# Substitutions in a minibinder against a DUF1064 domain-containing protein

A tryptophan, with its broad indole ring, sat in one of the strands at the site studied here, on a DUF1064 domain-containing protein. The binder was a 65-residue minibinder with two helices. All structures and changes in binding described here were predicted by computation, and none was measured.

Target sequence: MNKLESEYAQRLEALKACGEIIWWSFESVKLRLADNTFYTPDFFVQRVDGSFEVHETKGFMRDDANVKLKVANEFFPWTFYLVRKEVGGFGWDIRKIGNKDF

Starting binder: MSPEEAEYAEKINSAAEYLRRLLEEAGGDDPEAIEEAKREWRRIYQEMADWAERRGRELLRRRRQ

Backbone model:
Amino acid sequence: MNKLESEYAQRLEALKACGEIIWWSFESVKLRLADNTFYTPDFFVQRVDGSFEVHETKGFMRDDANVKLKVANEFFPWTFYLVRKEVGGFGWDIRKIGNKDF
Amino acid sequence: MSPEEAEYAEKINSAAEYLRRLLEEAGGDDPEAIEEAKREWRRIYQEMADWAERRGRELLRRRRQ
Repeated sequence: MNKLESEYAQRLEALKACGEIIWWSFESVKLRLADNTFYTPDFFVQRVDGSFEVHETKGFMRDDANVKLKVANEFFPWTFYLVRKEVGGFGWDIRKIGNKDF
Repeated sequence: MSPEEAEYAEKINSAAEYLRRLLEEAGGDDPEAIEEAKREWRRIYQEMADWAERRGRELLRRRRQ
């Protein structure tokens, strides 16, 4: 877990403590996109209403990671967020990746 | 991570792989197989959502007040 991911995990623990989410996990979910092609989300999160979310931190950018995120968003039925620290930063910029019929 | 949380992540992994295999078996040329896979995933997702909702209510009650 790198520095950015560790900082975001602290936010997720705070959300868990205040009852907004009930569970989160770091790199424990492995999604197969095609034969021999997998995507492991940074954070897999379950909110208190039961919905699942992926929170992908974006500190060190890799083009293949962005492609995998978009493909996973097309195949799997939960919400995908791209998470960055705000520039000049007191908070987090959390952006939802595309809408799905789910 | 607690053992309970690790078991939960494994259930999610199993469900995700099951959905992917059903979609893969459909090959994009069998609409009924694709729809069956989507129905099965919704069923599993709903079960997990129901569990999480009950768990969330318990956590709010304990903190309540």

Each mutant was made from the best design so far, called the template, and compared with it. The first template was the starting binder, which could not be placed reliably on the target.

## Mutant 1: E53Y, R55A, L59Q

These substitutions removed two charges from helix 2 and made a leucine polar. None of the old residues had known partners. Predicted affinity was essentially unchanged, and the template stayed. The binder's placement remained uncertain, leaving no contacts to interpret.

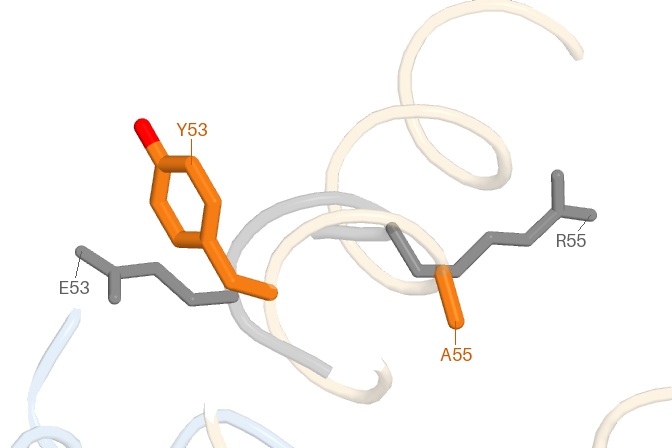
E53Y and R55A, with the old binder laid onto the new pose; close-ups show old side chains in gray, new ones in orange and target residues in blue, though none is near enough to draw here. Only one of the repeated predictions is pictured each time, with dashes for its possible hydrogen bonds; the description keeps to bonds found in a majority of the models.

## Mutant 2: A16M, R20F, W41L

A16M and R20F added hydrophobic surface to helix 1, while W41L took a large ring from helix 2. The old residues' contacts were unknown. The predicted effect was negative, and the mutant was dropped. With its pose also unresolved, no structural cause could be identified.

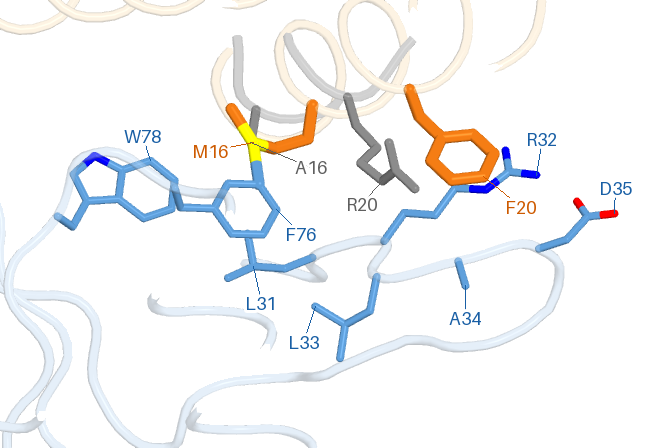
R20F and A16M, shown with target residues L31 to D35, F76 and W78.

## Mutant 3: E24Q, A49G, R57T

E24Q neutralized an acid in helix 1, and A49G and R57T shortened side chains in helix 2, all at positions without established contacts. Predicted affinity decreased. Again no dependable pose emerged. Glycine and threonine suit helices less well than the residues they replaced, which may have contributed.

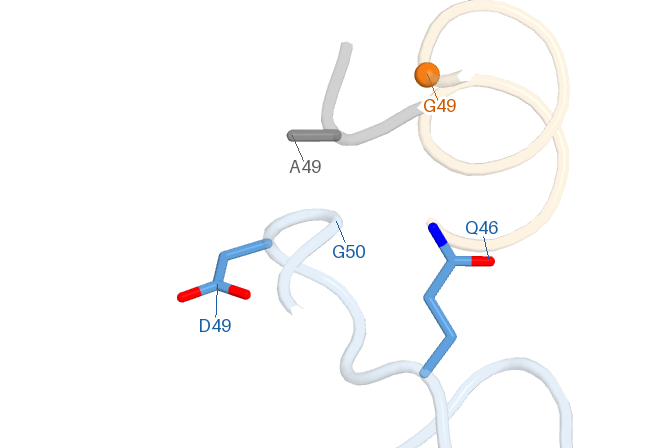
A49G, shown with target Q46, D49 and G50.

## Mutant 4: N13A, R20P

Both substitutions fell in helix 1 of the starting binder, where the partners of N13 and R20 were still undefined. The pair was computed to be unfavorable, and the placement stayed ambiguous. Proline cannot donate a backbone hydrogen bond and could have disrupted the helix, but its effect was not separated from that of N13A.

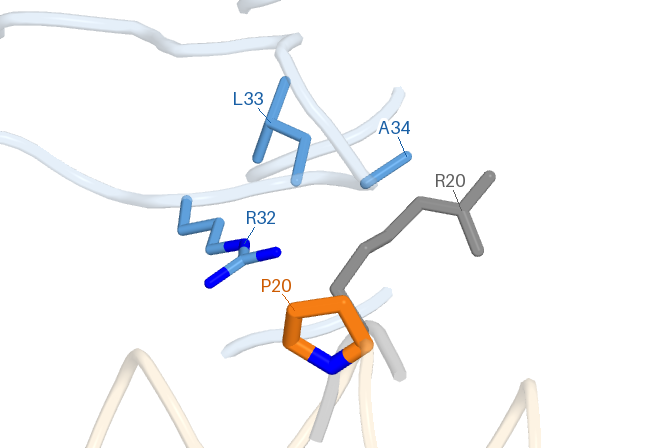
R20P, with the old binder laid onto the new pose, beside target R32, L33 and A34.

## Mutant 5: A9V, K38F

A9V enlarged a small side chain in helix 1, and K38F exchanged a charge for an aromatic ring in helix 2. Neither old residue had assignable contacts. Predicted affinity increased, and this mutant became the template.

The binder now had a credible pose. Its V9 rested against target W23 and S28, whereas F38 found no consistent partner. Valine's branched hydrocarbon plausibly suited the tryptophan ring, although this mutant alone could not divide the credit.

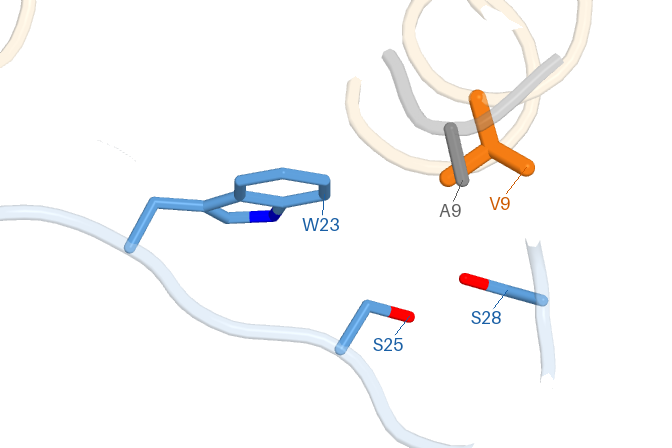
A9V, shown with target W23, S25 and S28.

## Mutant 6: Y8I, R20M, I44R

In helix 1, Y8 lay against target W23 and F52 and hydrogen-bonded to Q46. Binder R20 touched target R32, F75 and F76 and hydrogen-bonded to the backbone of R32 and L33, placing two positive charges close together. I44, in helix 2, had no regular partner. The predicted effect was strongly positive, and all three substitutions entered the template.

I8 kept contact with target W23 and F52, M20 lay against target R32, L33 and F75, and R44 stayed uninvolved. Elsewhere, binder I12, L19 and F38 gained contact with target W78, F76 and F75, respectively. Binder E5 lost its hydrogen bond to target W23, and binder M48 left target F52. Relief of charge repulsion and better hydrophobic packing may have outweighed the lost hydrogen bonds, but no substitution was isolated.

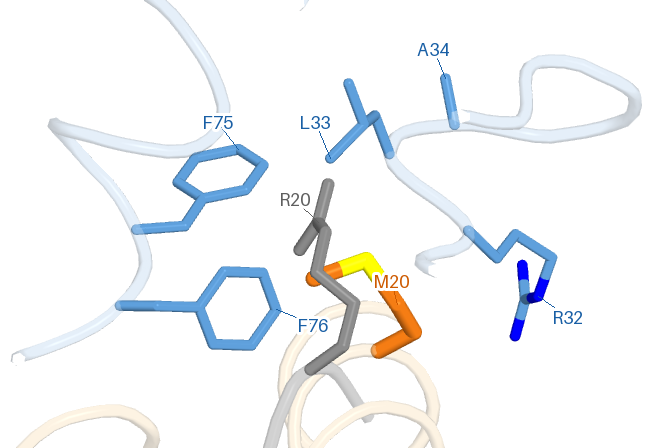
R20M, shown with target R32, L33, A34, F75 and F76.

## Mutant 7: E53M, R63K

In helix 2, E53 touched target G50. Binder R63 lay against target K16, despite their like charges, and hydrogen-bonded to the backbone of target I22. Predicted affinity fell, so the template was retained.

M53 still touched target G50, but K63 only grazed target K16 and I22. Lysine kept the charge without arginine's hydrogen-bonding guanidinium group, a possible cause of the decrease, though E53M could also have contributed.

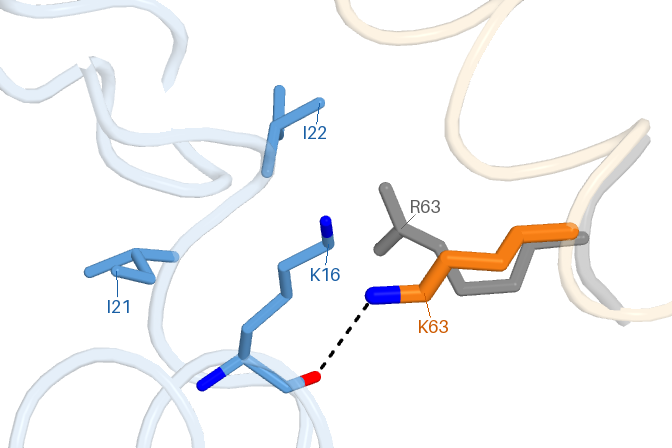
R63K, shown with target K16, I21 and I22.

## Mutant 8: Y45I

Y45, in helix 2, rested on target P77 and hydrogen-bonded to target W78. Its replacement by isoleucine was computed to be unfavorable.

I45 touched target F76 and P77 but could not form the hydrogen bond. Other contacts shifted: binder W41 moved from target P77 to F75, and binder L19 lost target F76. This loop probably preferred tyrosine's combination of a flat ring and a polar tip.

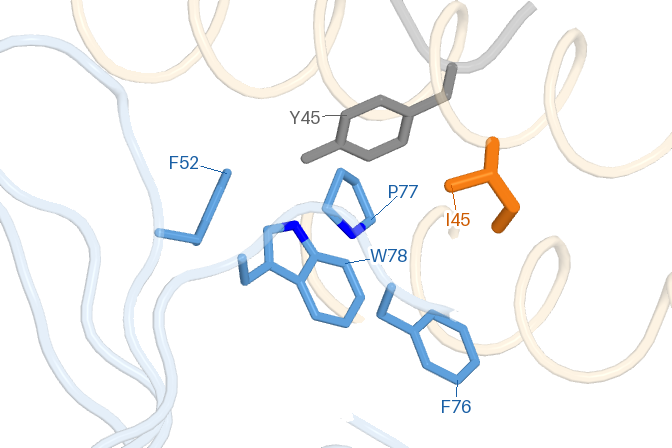
Y45I, shown with target F52, F76, P77 and W78.

## Mutant 9: V9A

This substitution restored the original alanine in helix 1, where V9 had been nestled against target W23 and S28. Predicted affinity decreased sharply, and valine stayed.

A9 lost target W23 and only brushed S28. This single substitution isolated the value of valine, whose two extra carbons apparently bridged the gap to the tryptophan.

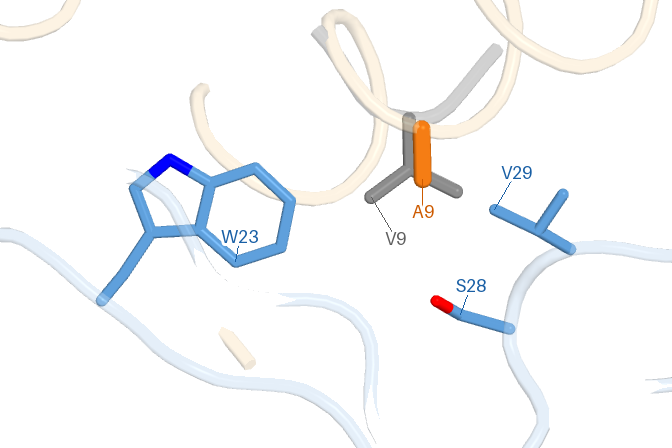
V9A, shown with target W23, S28 and V29.

## Mutant 10: I8W, E24D

Both positions lay in helix 1, with I8 against target W23 and F52, and E24 in a salt bridge with target R32. The predicted effect was large and negative.

W8 touched target W23 and Q46 instead of F52, while D24 preserved the salt bridge. Binder E17 lost its own bridge to target R32 and binder F38 lost target F75, although binder E5 gained a bridge to target K16. The bulky indole may have fitted poorly, but the shorter acid could not be cleared of blame.

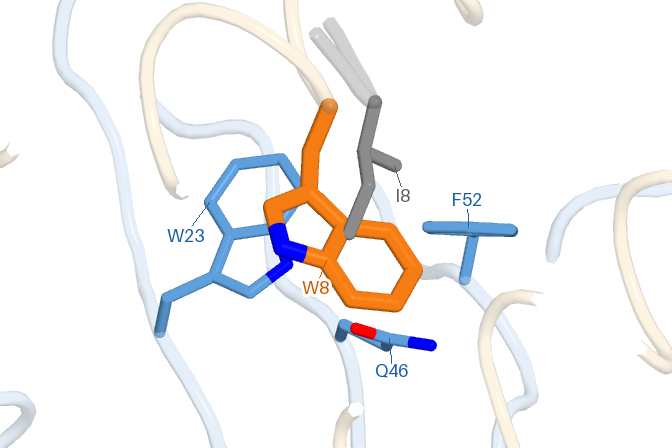
I8W, shown with target W23, Q46 and F52.

## Mutant 11: E17A, L19F, E53S

In helix 1, E17 formed a salt bridge with target R32, and L19 leaned on target F75 and F76. In helix 2, E53 touched target G50. Together, the substitutions were computed to be highly unfavorable.

A17 had no lasting contact, F19 kept both phenylalanines, and S53 skimmed target Q46, D49 and G50. Binder F38 lost target F75, while binder L60 gained target I22. The missing salt bridge was a plausible cause, as was crowding by the larger F19.

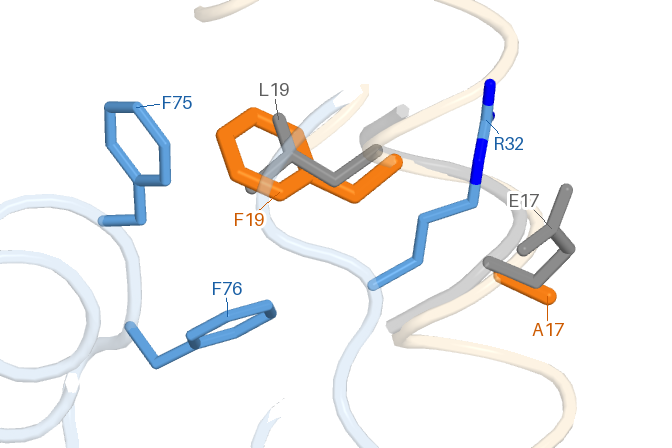
L19F and E17A, shown with target R32, F75 and F76.

## Mutant 12: I8M

Here I8, which sat against target W23 and F52, was replaced by flexible, unbranched methionine. The result was a decrease in predicted affinity.

Like tryptophan before it, M8 touched target W23 and Q46 but missed F52. Hydrophobicity alone therefore seemed insufficient. Tyrosine had reached both rings, but of the residues tried, only isoleucine did so with a compact, nonpolar side chain.

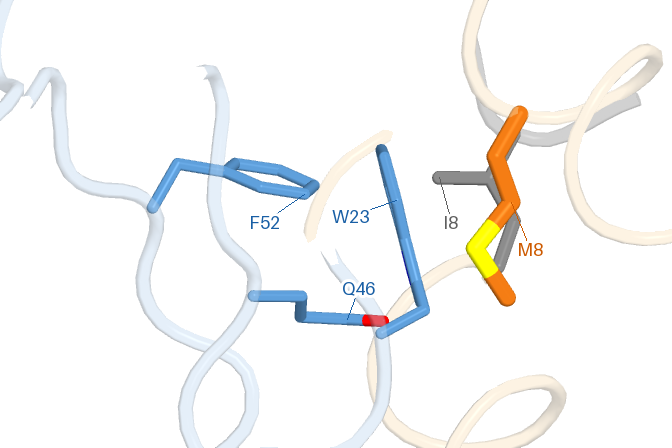
I8M, shown with target W23, Q46 and F52.

## Mutant 13: R42E, Y45V, E53W

All three positions were in helix 2. R42 lightly touched target P77, Y45 contacted P77 and hydrogen-bonded to target W78, and E53 met target G50. Predicted affinity dropped steeply, and the binder could no longer be positioned with confidence.

Valine lacked the tyrosine's ring and hydroxyl, as isoleucine had. The charge reversal and the added tryptophan may have compounded that loss.

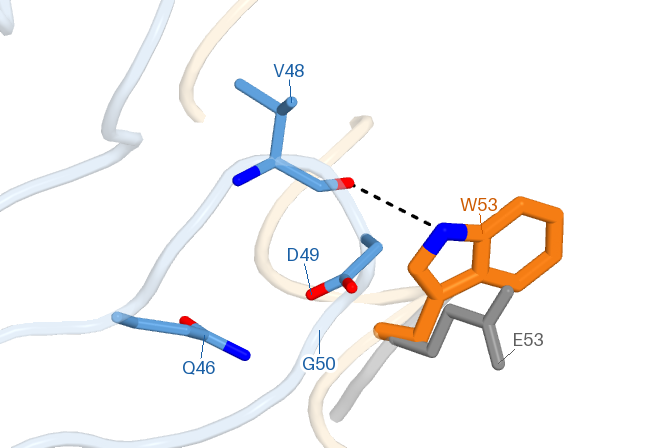
E53W, shown with target Q46, V48, D49 and G50.

## Mutant 14: N13Q, E17K, G56S

In helix 1, N13 hydrogen-bonded to the backbone of target S28 and K30 and touched V29, while E17 paired with target R32. G56, in helix 2, made faint contact with target I22 and Q46. The combination had a strongly negative predicted effect.

No reliable pose remained. E17K could have turned attraction to target R32 into repulsion, and the longer glutamine may have misplaced its amide, but these explanations could not be separated.

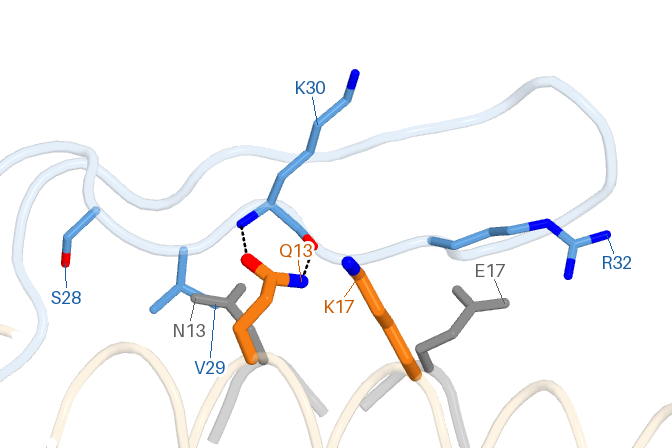
N13Q and E17K, shown with target S28, V29, K30 and R32.

## Mutant 15: N13W, Y45I

N13 linked helix 1 to the backbone of target S28 and K30, and Y45 linked helix 2 to target P77 and W78. Substituting both was computed to be very unfavorable.

W13 touched target K30 and kept a hydrogen bond to its backbone, but lost S28 and V29. I45 contacted only target P77. Because Y45I alone had cost less, N13W probably added to the penalty, suggesting that this stretch of target backbone suited a small amide.

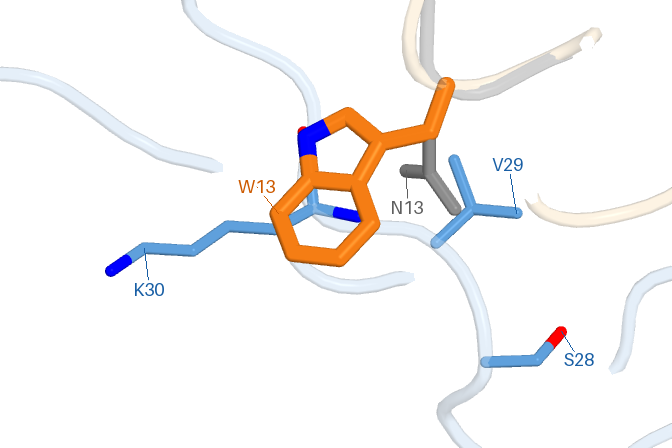
N13W, shown with target S28, V29 and K30.

## Mutant 16: Y45M

Methionine replaced Y45, removing the ring beside target P77 and the hydrogen bond to target W78. There was a large decrease in predicted affinity.

M45 touched target F76, P77 and W78, and binder A16 and W41 gained target L31 and F75, respectively. However, binder L19 lost target F76, binder M20 lost target L33, and the salt bridge from binder E24 to target R32 disappeared. Tyrosine may thus have helped to hold the wider interface in register, which neither isoleucine nor methionine managed.

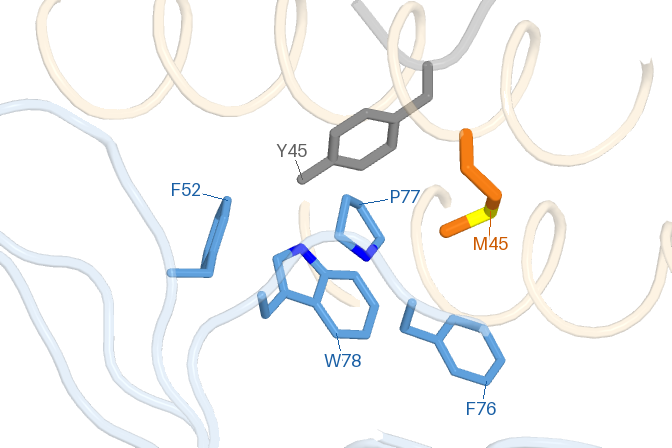
Y45M, shown with target F52, F76, P77 and W78.

## Mutant 17: E53A

E53, in helix 2 against target G50, was trimmed to a methyl group. The predicted effect was positive, and the mutant became the template.

A53 made only glancing contact with target Q46 and G50, so new packing did not explain the gain. Removing an acid near target D49 may have helped, as may alanine's preference for helices. Earlier replacements had also removed this charge, but always alongside other substitutions that could have masked a benefit.

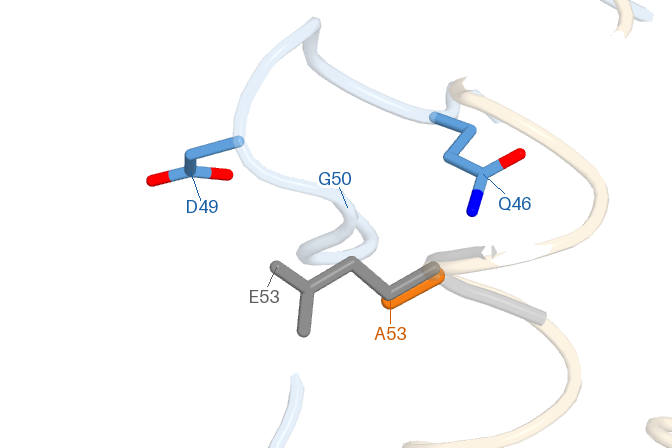
E53A, shown with target Q46, D49 and G50.

## Mutant 18: A52M, R63F

In helix 2, A52 touched target F52, and its backbone hydrogen-bonded to target Q46. Binder R63 contacted target K16 and the backbone of I22. Predicted affinity decreased greatly, and the template was kept.

M52 retained both interactions, but F63 made no persistent contact. As with lysine, losing arginine's hydrogen bond offered an explanation, although methionine might also have crowded a space suited to alanine.

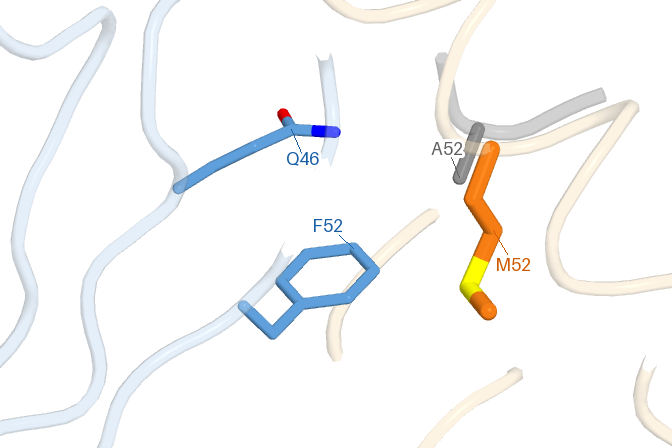
A52M, shown with target Q46 and F52.

## Mutant 19: R21T, M48T, R55V

R21, in helix 1, only just reached target R32. M48 and R55, in helix 2, had no stable target partners. The set was computed to be favorable, and all three substitutions were kept.

None of the new residues engaged the target consistently, though binder R63 gained packing against target I22. Removing positive charge near target R32 may have helped, but the contacts did not clearly account for the gain.

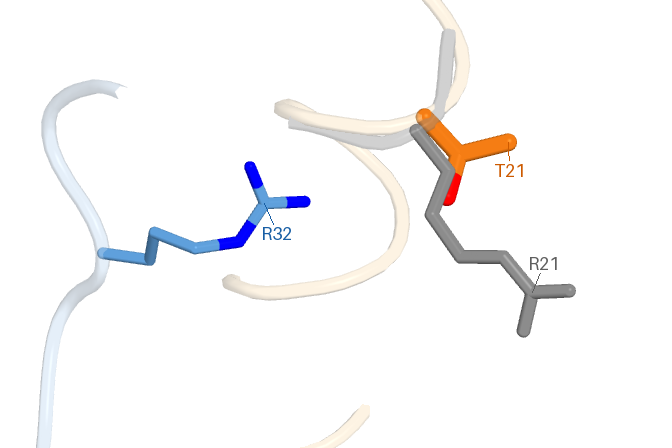
R21T, shown with target R32.

## The final design

Mutant 19 was the best design overall, with a confidently modelled interface and far higher predicted affinity than the starting binder. It carried Y8I, A9V, R20M, R21T, K38F, I44R, M48T, E53A and R55V.

Final binder: MSPEEAEIVEKINSAAEYLMTLLEEAGGDDPEAIEEAFREWRRRYQETADWAARVGRELLRRRRQ

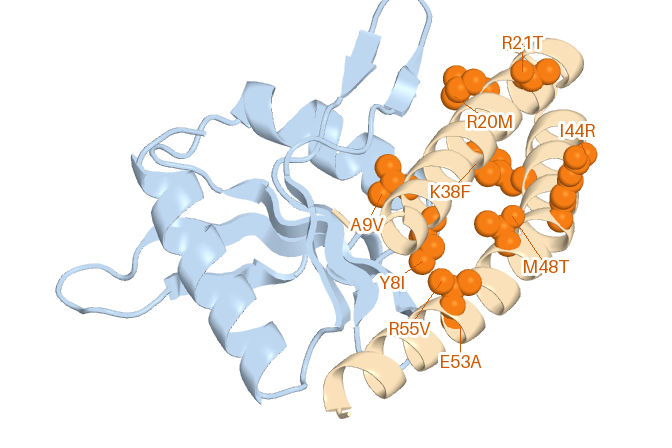
The final complex, with the target in pale blue, the binder in pale orange and side chains that differ from the start as orange spheres.

## What this target wants from a binder

The predictions favored compact, branched hydrophobic residues at binder positions 8 and 9: isoleucine against target W23 and F52, and valine against target W23 and S28. They also favored tyrosine at position 45, resting on target P77 and hydrogen-bonding to W78. Single substitutions supported all three choices, as well as alanine over glutamate at position 53. Binder I12, A16, L19, F38 and W41 supplied further modelled packing around the target's F75 to W78 segment.

Other preferences rested on combined substitutions and were less certain. Near target R32, the predictions favored glutamates at binder positions 17 and 24 and uncharged residues at 20 and 21. Asparagine at 13 and arginine at 63 appeared useful for hydrogen bonding to the target's backbone.

The predictions argued against methionine or tryptophan at binder position 8, alanine at 9, aliphatic replacements at 45, and probably positive charge beside target R32.